Engineer: The target is a LysR family transcriptional regulator from Serratia, possibly just one domain, and the site lies mostly on helices. The binder is an antibody Fv, numbered sequentially along each chain.

Target sequence: MKLKLNAQPRLPSLKALHTFEVAARCASFTEAAEALNVTLGAVSRQIRHLENELGVELFHRKGNAVTLNETGKRLATDVTRALTLLQKASDRVRPDNSKG

Starting design: VH: EVQLLESGGRLVQPGGSLTLSCAASGFITYLNRLSWLRQAPGKGLEWVSGISYLGDITYYAASVKGRFTISRDNSKNTLYLQMNSLTADDTAVYYCAKHFVVSPGGYYLNYWGQGTLVTVSS VL: DIQMTQSPSTLSASVGDRVNITCRASQSIGNYLAWYQQKPGKAPKFLMYKASKLRTGVPSRFSGSGSGTEFTLTISSLQPDDFATYYCQHNDDSSSTFGQGTKVEIK

Co-folded model of the target and the binder:
């Protein structure tokens, strides 16, 4: 008996996950915006998009500070590993880049 | 809010050993690449060693390779530099620094500690 | 390995002067170059990356130009807070190289 599988499990936007991973390792959303070469508003918008897709908050938003909550820390660890794997897989299929 | 605090610098004799520590806060330490740098009195900056965020890949300047070992304890948010076979050329202020990674390929150093002085003298 | 050479080694200037500092790479590094400012007894401060992009909070009197092998840091109107030593840096994923520094002194 096959389980009631809808196509594949829904995945969050890759752009939102990438933005989230960068924001998680940076000291602030301003630093993340610099690292991604986007506006602070774009970072905030992608984070909100991810939170909406997942149905959870990932950051504490107290006063002027925005810091990862415990759910966010767990997701960041997993997302960092997943994106590293995707990067390695992508690099394997690229033309020879041994010349740097 | 970002803080990097080096410690362990002191006077040691040539041929001696020393371990430096760097306590990190204000960012998720275990998601970040970290480095040690140094500056001899009156001289310029020199990168010494770097370590990946998981600790599985380490890098060394030629001047210290084989003598120095970088490591990290992510449960303590702490970076280490074990220094062996020290010589007078290793006398410097040692800095811990956090990387700011700009894709593609930019590995800049956006936060630095205040440094800890290592003096190698007889 | 890539070597970074700065010039001049020392520069004397007055408040209000335009100051130019040059950094030359031994081979092309595209725009993968950063600038740092260091005052005596203090850790370096990160100023600029990708040759010309200012870190948030750095005054707009600082600007950068260049690509390939030759780069320039410009301070358009020197302020008292700008007397310091400036370093250029190139980094790839396995190593980092700094120029030897340019000290900007009060005339």

Where does it sit?

Analyst: VH Asn32 hydrogen-bonds to the backbone of target Arg25, and VH Tyr53 to target Thr84. VH Lys98, Phe100 and Asn110, with VL Thr56, engage the acidic patch of target Glu31 and Glu34. All structures and binding outcomes here are computed, not measured.

Engineer: With that as the reference, what does VH p.Phe100Val/VL p.Tyr49Phe/VL p.Leu54Val do?

Analyst: Computed binding goes down. In the reference, VH Phe100 in CDR-H3 lies against target Glu31, Glu34 and Ala35, while both VL residues only graze Glu34. Valine may be too small to cover that surface, but the variant has no reliable placement to show it.

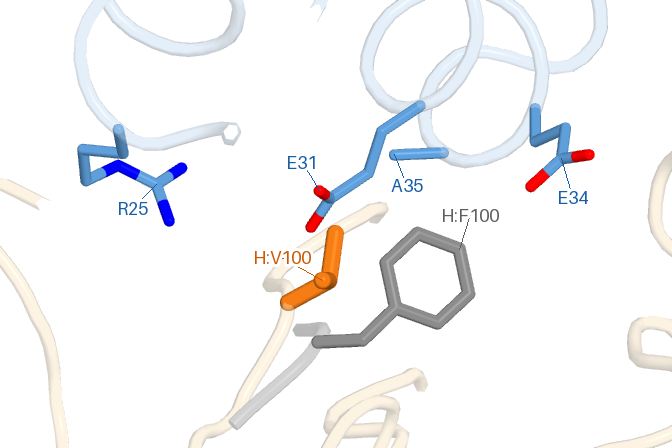
VH p.Phe100Val by target Arg25, Glu31, Glu34 and Ala35, with the old side chain gray, the new orange and the target's residues blue. Each close-up shows one of several predicted models, with close polar atoms joined by dashes; the text goes by what most predictions agree on, which may be fewer bonds.

Engineer: And VH p.Tyr53Asn/p.Asn110Arg?

Analyst: This is a better predicted binder and becomes the reference. Asn110 in CDR-H3 offers one hydrogen bond to target Glu31, whereas the long, positive arginine forms salt bridges with both Glu31 and Glu34. VH Tyr111 also gains a hydrogen bond to Glu31. That plausibly outweighs the bond to target Thr84 lost at VH position 53, though neither replacement is seen alone.

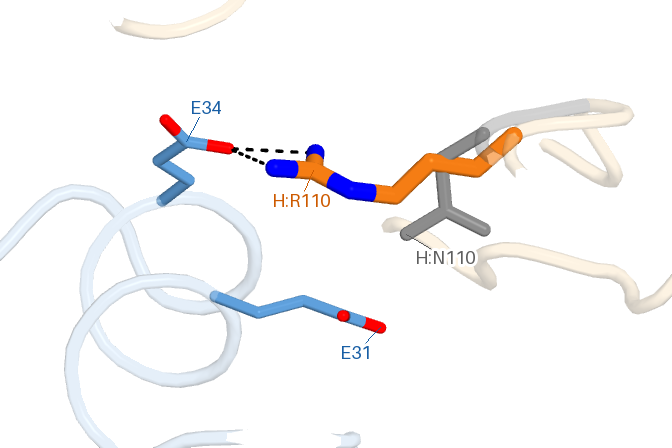
VH p.Asn110Arg by target Glu31 and Glu34.

Engineer: How does VH p.Asn32Glu/p.Lys98Arg/p.Pro104Asn compare?

Analyst: It ranks far lower. Asn32 in CDR-H1 bonds to target Arg25's backbone, Lys98 pairs with target Glu31, and Pro104 has no lasting contact. Arginine keeps the charge but changes the reach, and glutamate cannot donate a hydrogen bond. Either might matter, but the new contacts are uncertain.

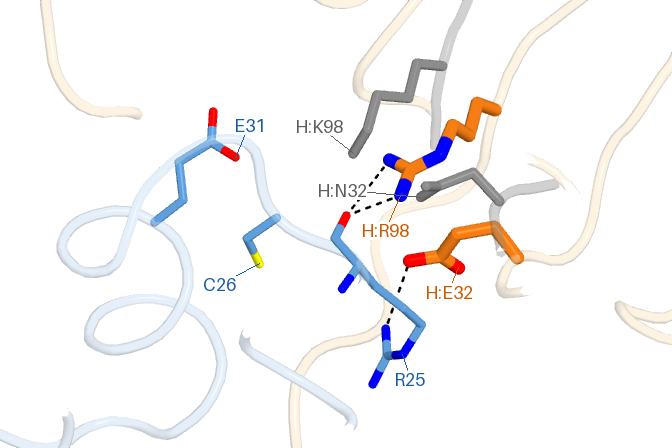
VH p.Asn32Glu/p.Lys98Arg by target Arg25, Cys26 and Glu31.

Engineer: What about VH p.Tyr111Arg/VL p.Tyr32Arg?

Analyst: The calculation disfavors it. VH Tyr111 rests against target Ala27 and Glu31 and hydrogen-bonds to the latter, while VL Tyr32 meets target Gly100. No dependable pose emerges, so I can only infer that added charge does not make up for the two rings.

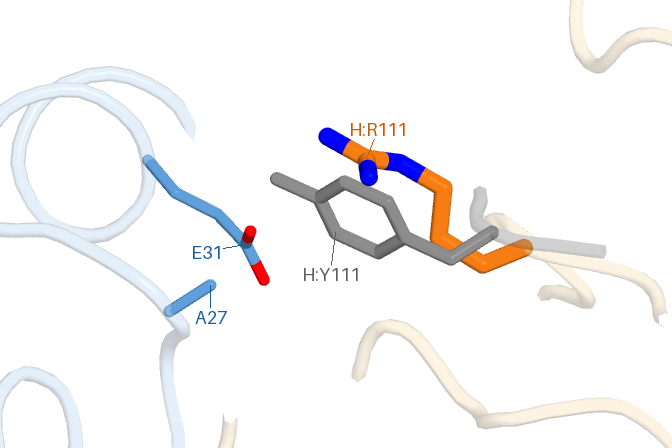
VH p.Tyr111Arg by target Ala27 and Glu31.

Engineer: What happens with VH p.Leu31Phe/p.Val101Met?

Analyst: Computed binding drops sharply. Leu31 in CDR-H1 nestles against target Ala24, Arg25 and Ala76, while Val101 brushes Arg25 and Ala35. A rigid ring may crowd the space leucine fills, although the variant's position is too uncertain to confirm that.

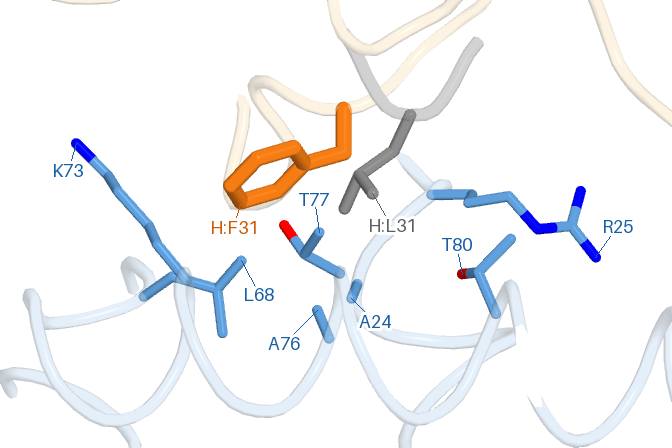
VH p.Leu31Phe by target Ala24, Arg25, Leu68, Lys73, Ala76, Thr77 and Thr80.

Engineer: And VH p.Phe100Leu/p.Val102Asp/p.Pro104Arg, all in CDR-H3?

Analyst: That is a much poorer predicted binder, with no trustworthy pose. It removes the ring covering target Glu31, Glu34 and Ala35, and puts a negative charge near that acidic patch, where Val102 skims Ala35. Losing the proline could also loosen the loop.

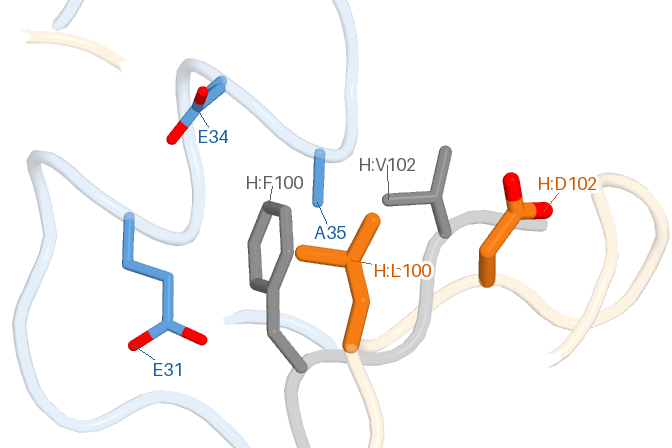
VH p.Phe100Leu/p.Val102Asp by target Glu31, Glu34 and Ala35.

Engineer: Where does VH p.Arg110Asn/VL p.Tyr49Lys/VL p.Thr56Ser land?

Analyst: Far lower in the ranking. Asparagine cannot make Arg110's salt bridges. VL Thr56 in CDR-L2 hydrogen-bonds twice to target Glu34, which the framework's Tyr49 lightly touches. Serine keeps a hydroxyl, so the arginine seems the likelier loss, but the new contacts are unresolved.

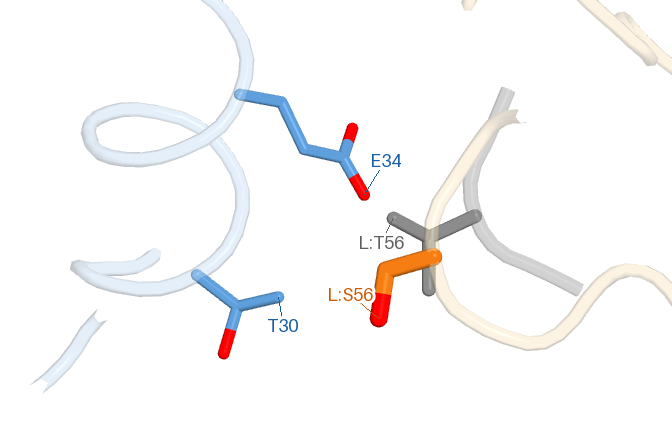
VL p.Thr56Ser by target Thr30 and Glu34.

Engineer: What of VH p.Asn32Gly/p.Arg110Tyr?

Analyst: It is predicted to impair binding severely. Glycine has no side chain to lay against target Arg25, and tyrosine no charge for Glu31 and Glu34. Two anchors probably weaken together, though the variant cannot be placed reliably.

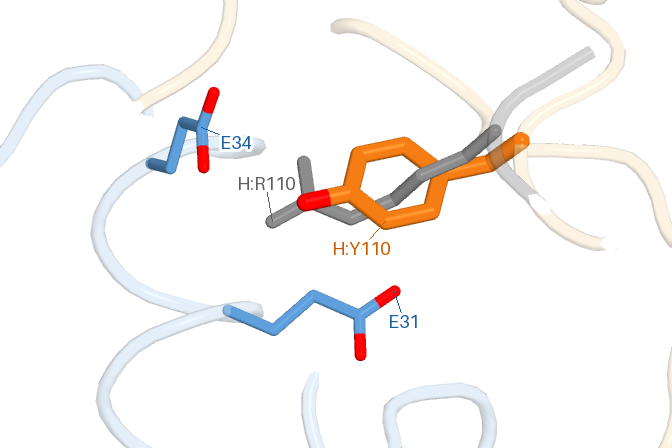
VH p.Arg110Tyr by target Glu31 and Glu34.

Engineer: How does VH p.Gly105Asp/VL p.Tyr32Arg/VL p.Tyr49Ser fare?

Analyst: It ranks lower. VH Gly105 has no regular partner, and the VL tyrosines make only peripheral contacts, with target Gly100 and Glu34. With the new pose uncertain, contacts do not explain the result.

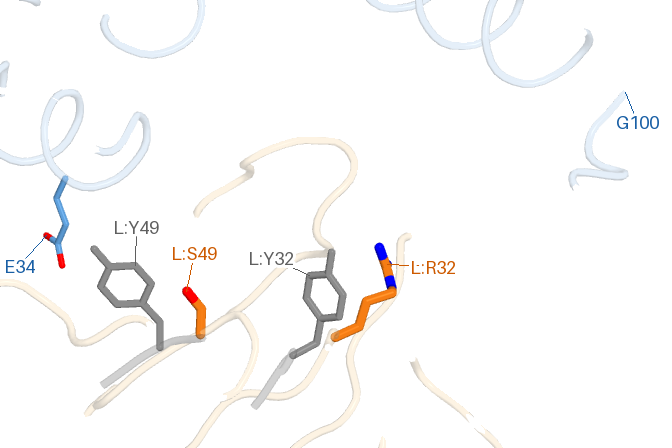
VL p.Tyr32Arg/p.Tyr49Ser by target Glu34 and Gly100.

Engineer: And VH p.Lys98Met/p.Gly105Thr/p.Arg110His?

Analyst: The calculation strongly disfavors it. Methionine is neutral and histidine mostly so, which presumably costs the salt bridges from Lys98 and Arg110 to the target's acidic patch. Gly105 has no stable contact to lose, and the variant finds no convincing pose.

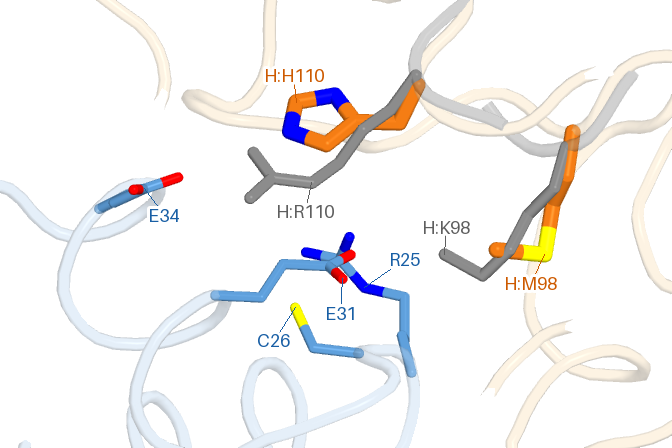
VH p.Lys98Met/p.Arg110His, laid onto the reference pose, by target Arg25, Cys26, Glu31 and Glu34.

Engineer: What does VH p.Gly55Glu/p.Phe100Trp/p.Val101Leu do?

Analyst: Computed binding goes up greatly, making this the reference. Glu55 in CDR-H2 forms a salt bridge with target Arg81, where glycine had no partner. Trp100 covers the same target residues as phenylalanine with a broader ring. Leu101 turns a glancing contact with target Arg25 into packing and a backbone hydrogen bond. VH Leu54 also settles against target Thr77 and Thr80. Any of these could contribute.

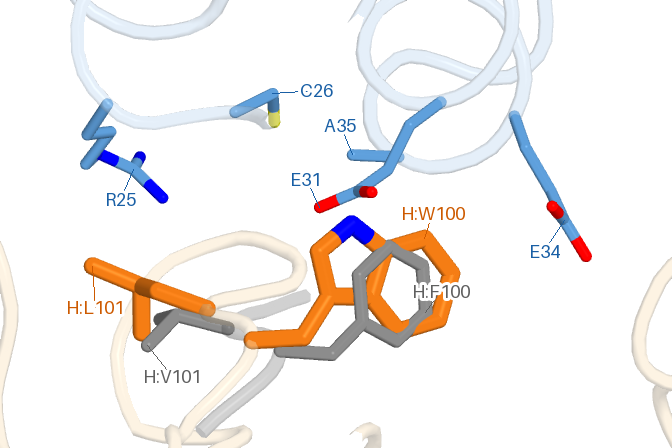
VH p.Phe100Trp/p.Val101Leu by target Arg25, Cys26, Glu31, Glu34 and Ala35.

Engineer: What about VH p.Asn32Arg/p.Leu101Glu?

Analyst: It ranks much lower. Both original residues touch and hydrogen-bond to target Arg25. Glutamate might seem a natural partner for it, but no credible pose supports that pairing. This spot may depend more on fit than on charge.

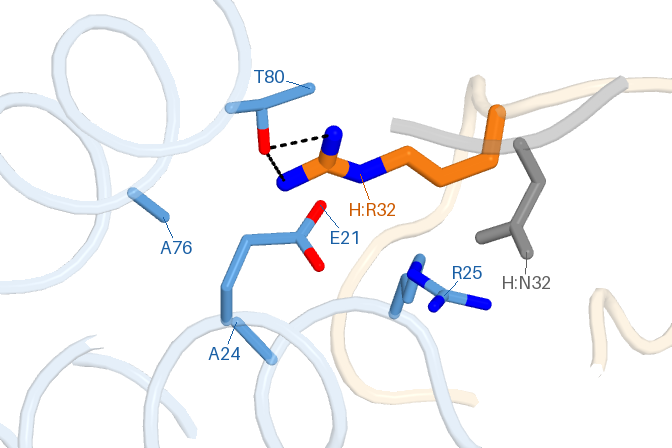
VH p.Asn32Arg by target Glu21, Ala24, Arg25, Ala76 and Thr80.

Engineer: And VH p.Asn32Lys/p.Tyr111Asn?

Analyst: Again a far poorer predicted binder, without a settled pose. Lysine brings length and like charge near target Arg25, and asparagine may fall short of Tyr111's hydrogen bond to target Glu31. Glutamate, glycine, arginine and lysine at VH position 32 all accompany large losses, suggesting that asparagine's compact amide matters, though none appears alone.

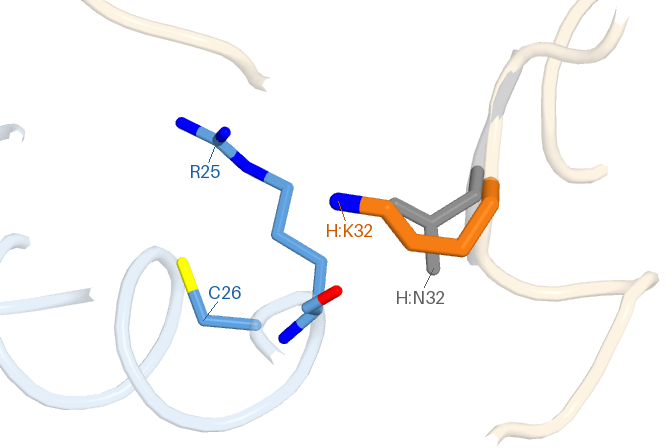
VH p.Asn32Lys, laid onto the reference pose, by target Arg25 and Cys26.

Engineer: How does VH p.Asn53Arg/VH p.Ser103Gly/VL p.Lys53Arg compare?

Analyst: It is predicted to improve binding and becomes the reference. VH Asn53 only skims target Thr80, while arginine lies against it and forms a salt bridge with target Glu21. That likely offsets the like charge of nearby target Arg25 and VH Leu54's lost contact with target Thr77. VH position 103 stays without lasting contact and VL position 53 still grazes target Asn37, though either could act indirectly.

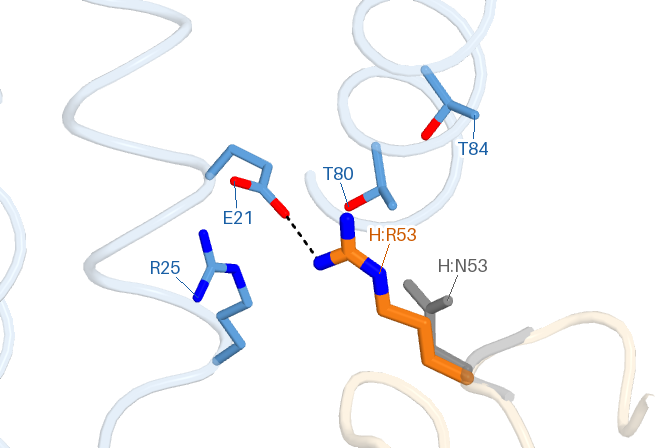
VH p.Asn53Arg by target Glu21, Arg25, Thr80 and Thr84.

Engineer: And VH p.Leu54Val/p.Leu101Pro/p.Arg110Lys?

Analyst: Computed binding goes down. Val54 adds target Thr77 and Arg81 to its Thr80 contact, and Lys110 keeps both salt bridges, though with less packing. Pro101 still touches target Arg25, but lacks a backbone NH and loses the hydrogen bond. The salt bridges from VH Glu55 and Lys98 also vanish. The lost polar bonds seem to outweigh the added contacts.

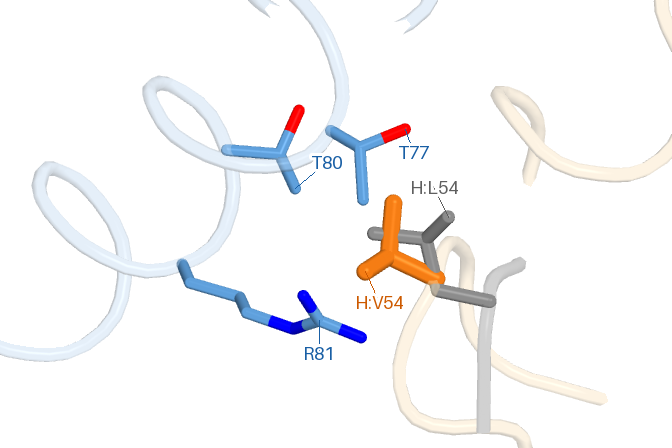
VH p.Leu54Val by target Thr77, Thr80 and Arg81.

Engineer: Which design ranks highest overall?

Analyst: The standing reference, a far better predicted binder than the start, with a confidently modelled interface. It carries VH p.Tyr53Arg/p.Gly55Glu/p.Phe100Trp/p.Val101Leu/p.Ser103Gly/p.Asn110Arg and VL p.Lys53Arg.

Final design: VH: EVQLLESGGRLVQPGGSLTLSCAASGFITYLNRLSWLRQAPGKGLEWVSGISRLEDITYYAASVKGRFTISRDNSKNTLYLQMNSLTADDTAVYYCAKHWLVGPGGYYLRYWGQGTLVTVSS VL: DIQMTQSPSTLSASVGDRVNITCRASQSIGNYLAWYQQKPGKAPKFLMYKASRLRTGVPSRFSGSGSGTEFTLTISSLQPDDFATYYCQHNDDSSSTFGQGTKVEIK

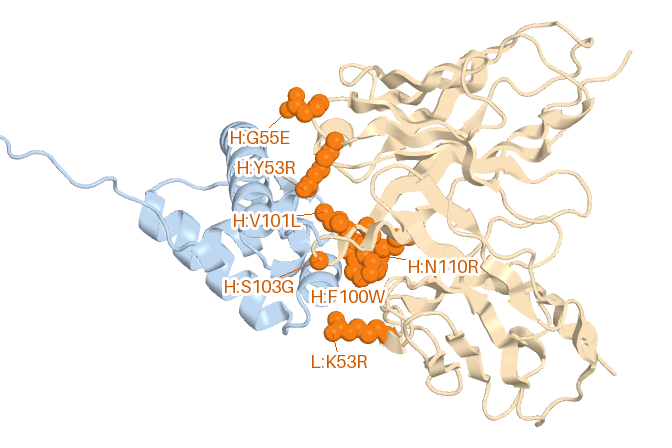
The final complex, target pale blue and binder pale orange, with side chains that differ from the start as orange spheres.

Engineer: So what does this target want?

Analyst: At target Glu31, Glu34 and Ala35, the predictions favor positive VH Lys98 and Arg110, a large aromatic at VH position 100, and hydrogen bonds from VH Tyr111 and VL Thr56. Around target Arg25, they favor compact VH Asn32 between the aliphatic VH Leu31 and Leu101. In CDR-H2, they favor opposite charges, with VH Arg53 facing target Glu21 and VH Glu55 facing target Arg81.

Since the replacements come in groups, the cautions are inferences: avoid neutralizing VH positions 98 and 110, shrinking the rings at 100 and 111, replacing Asn32, or putting proline at 101.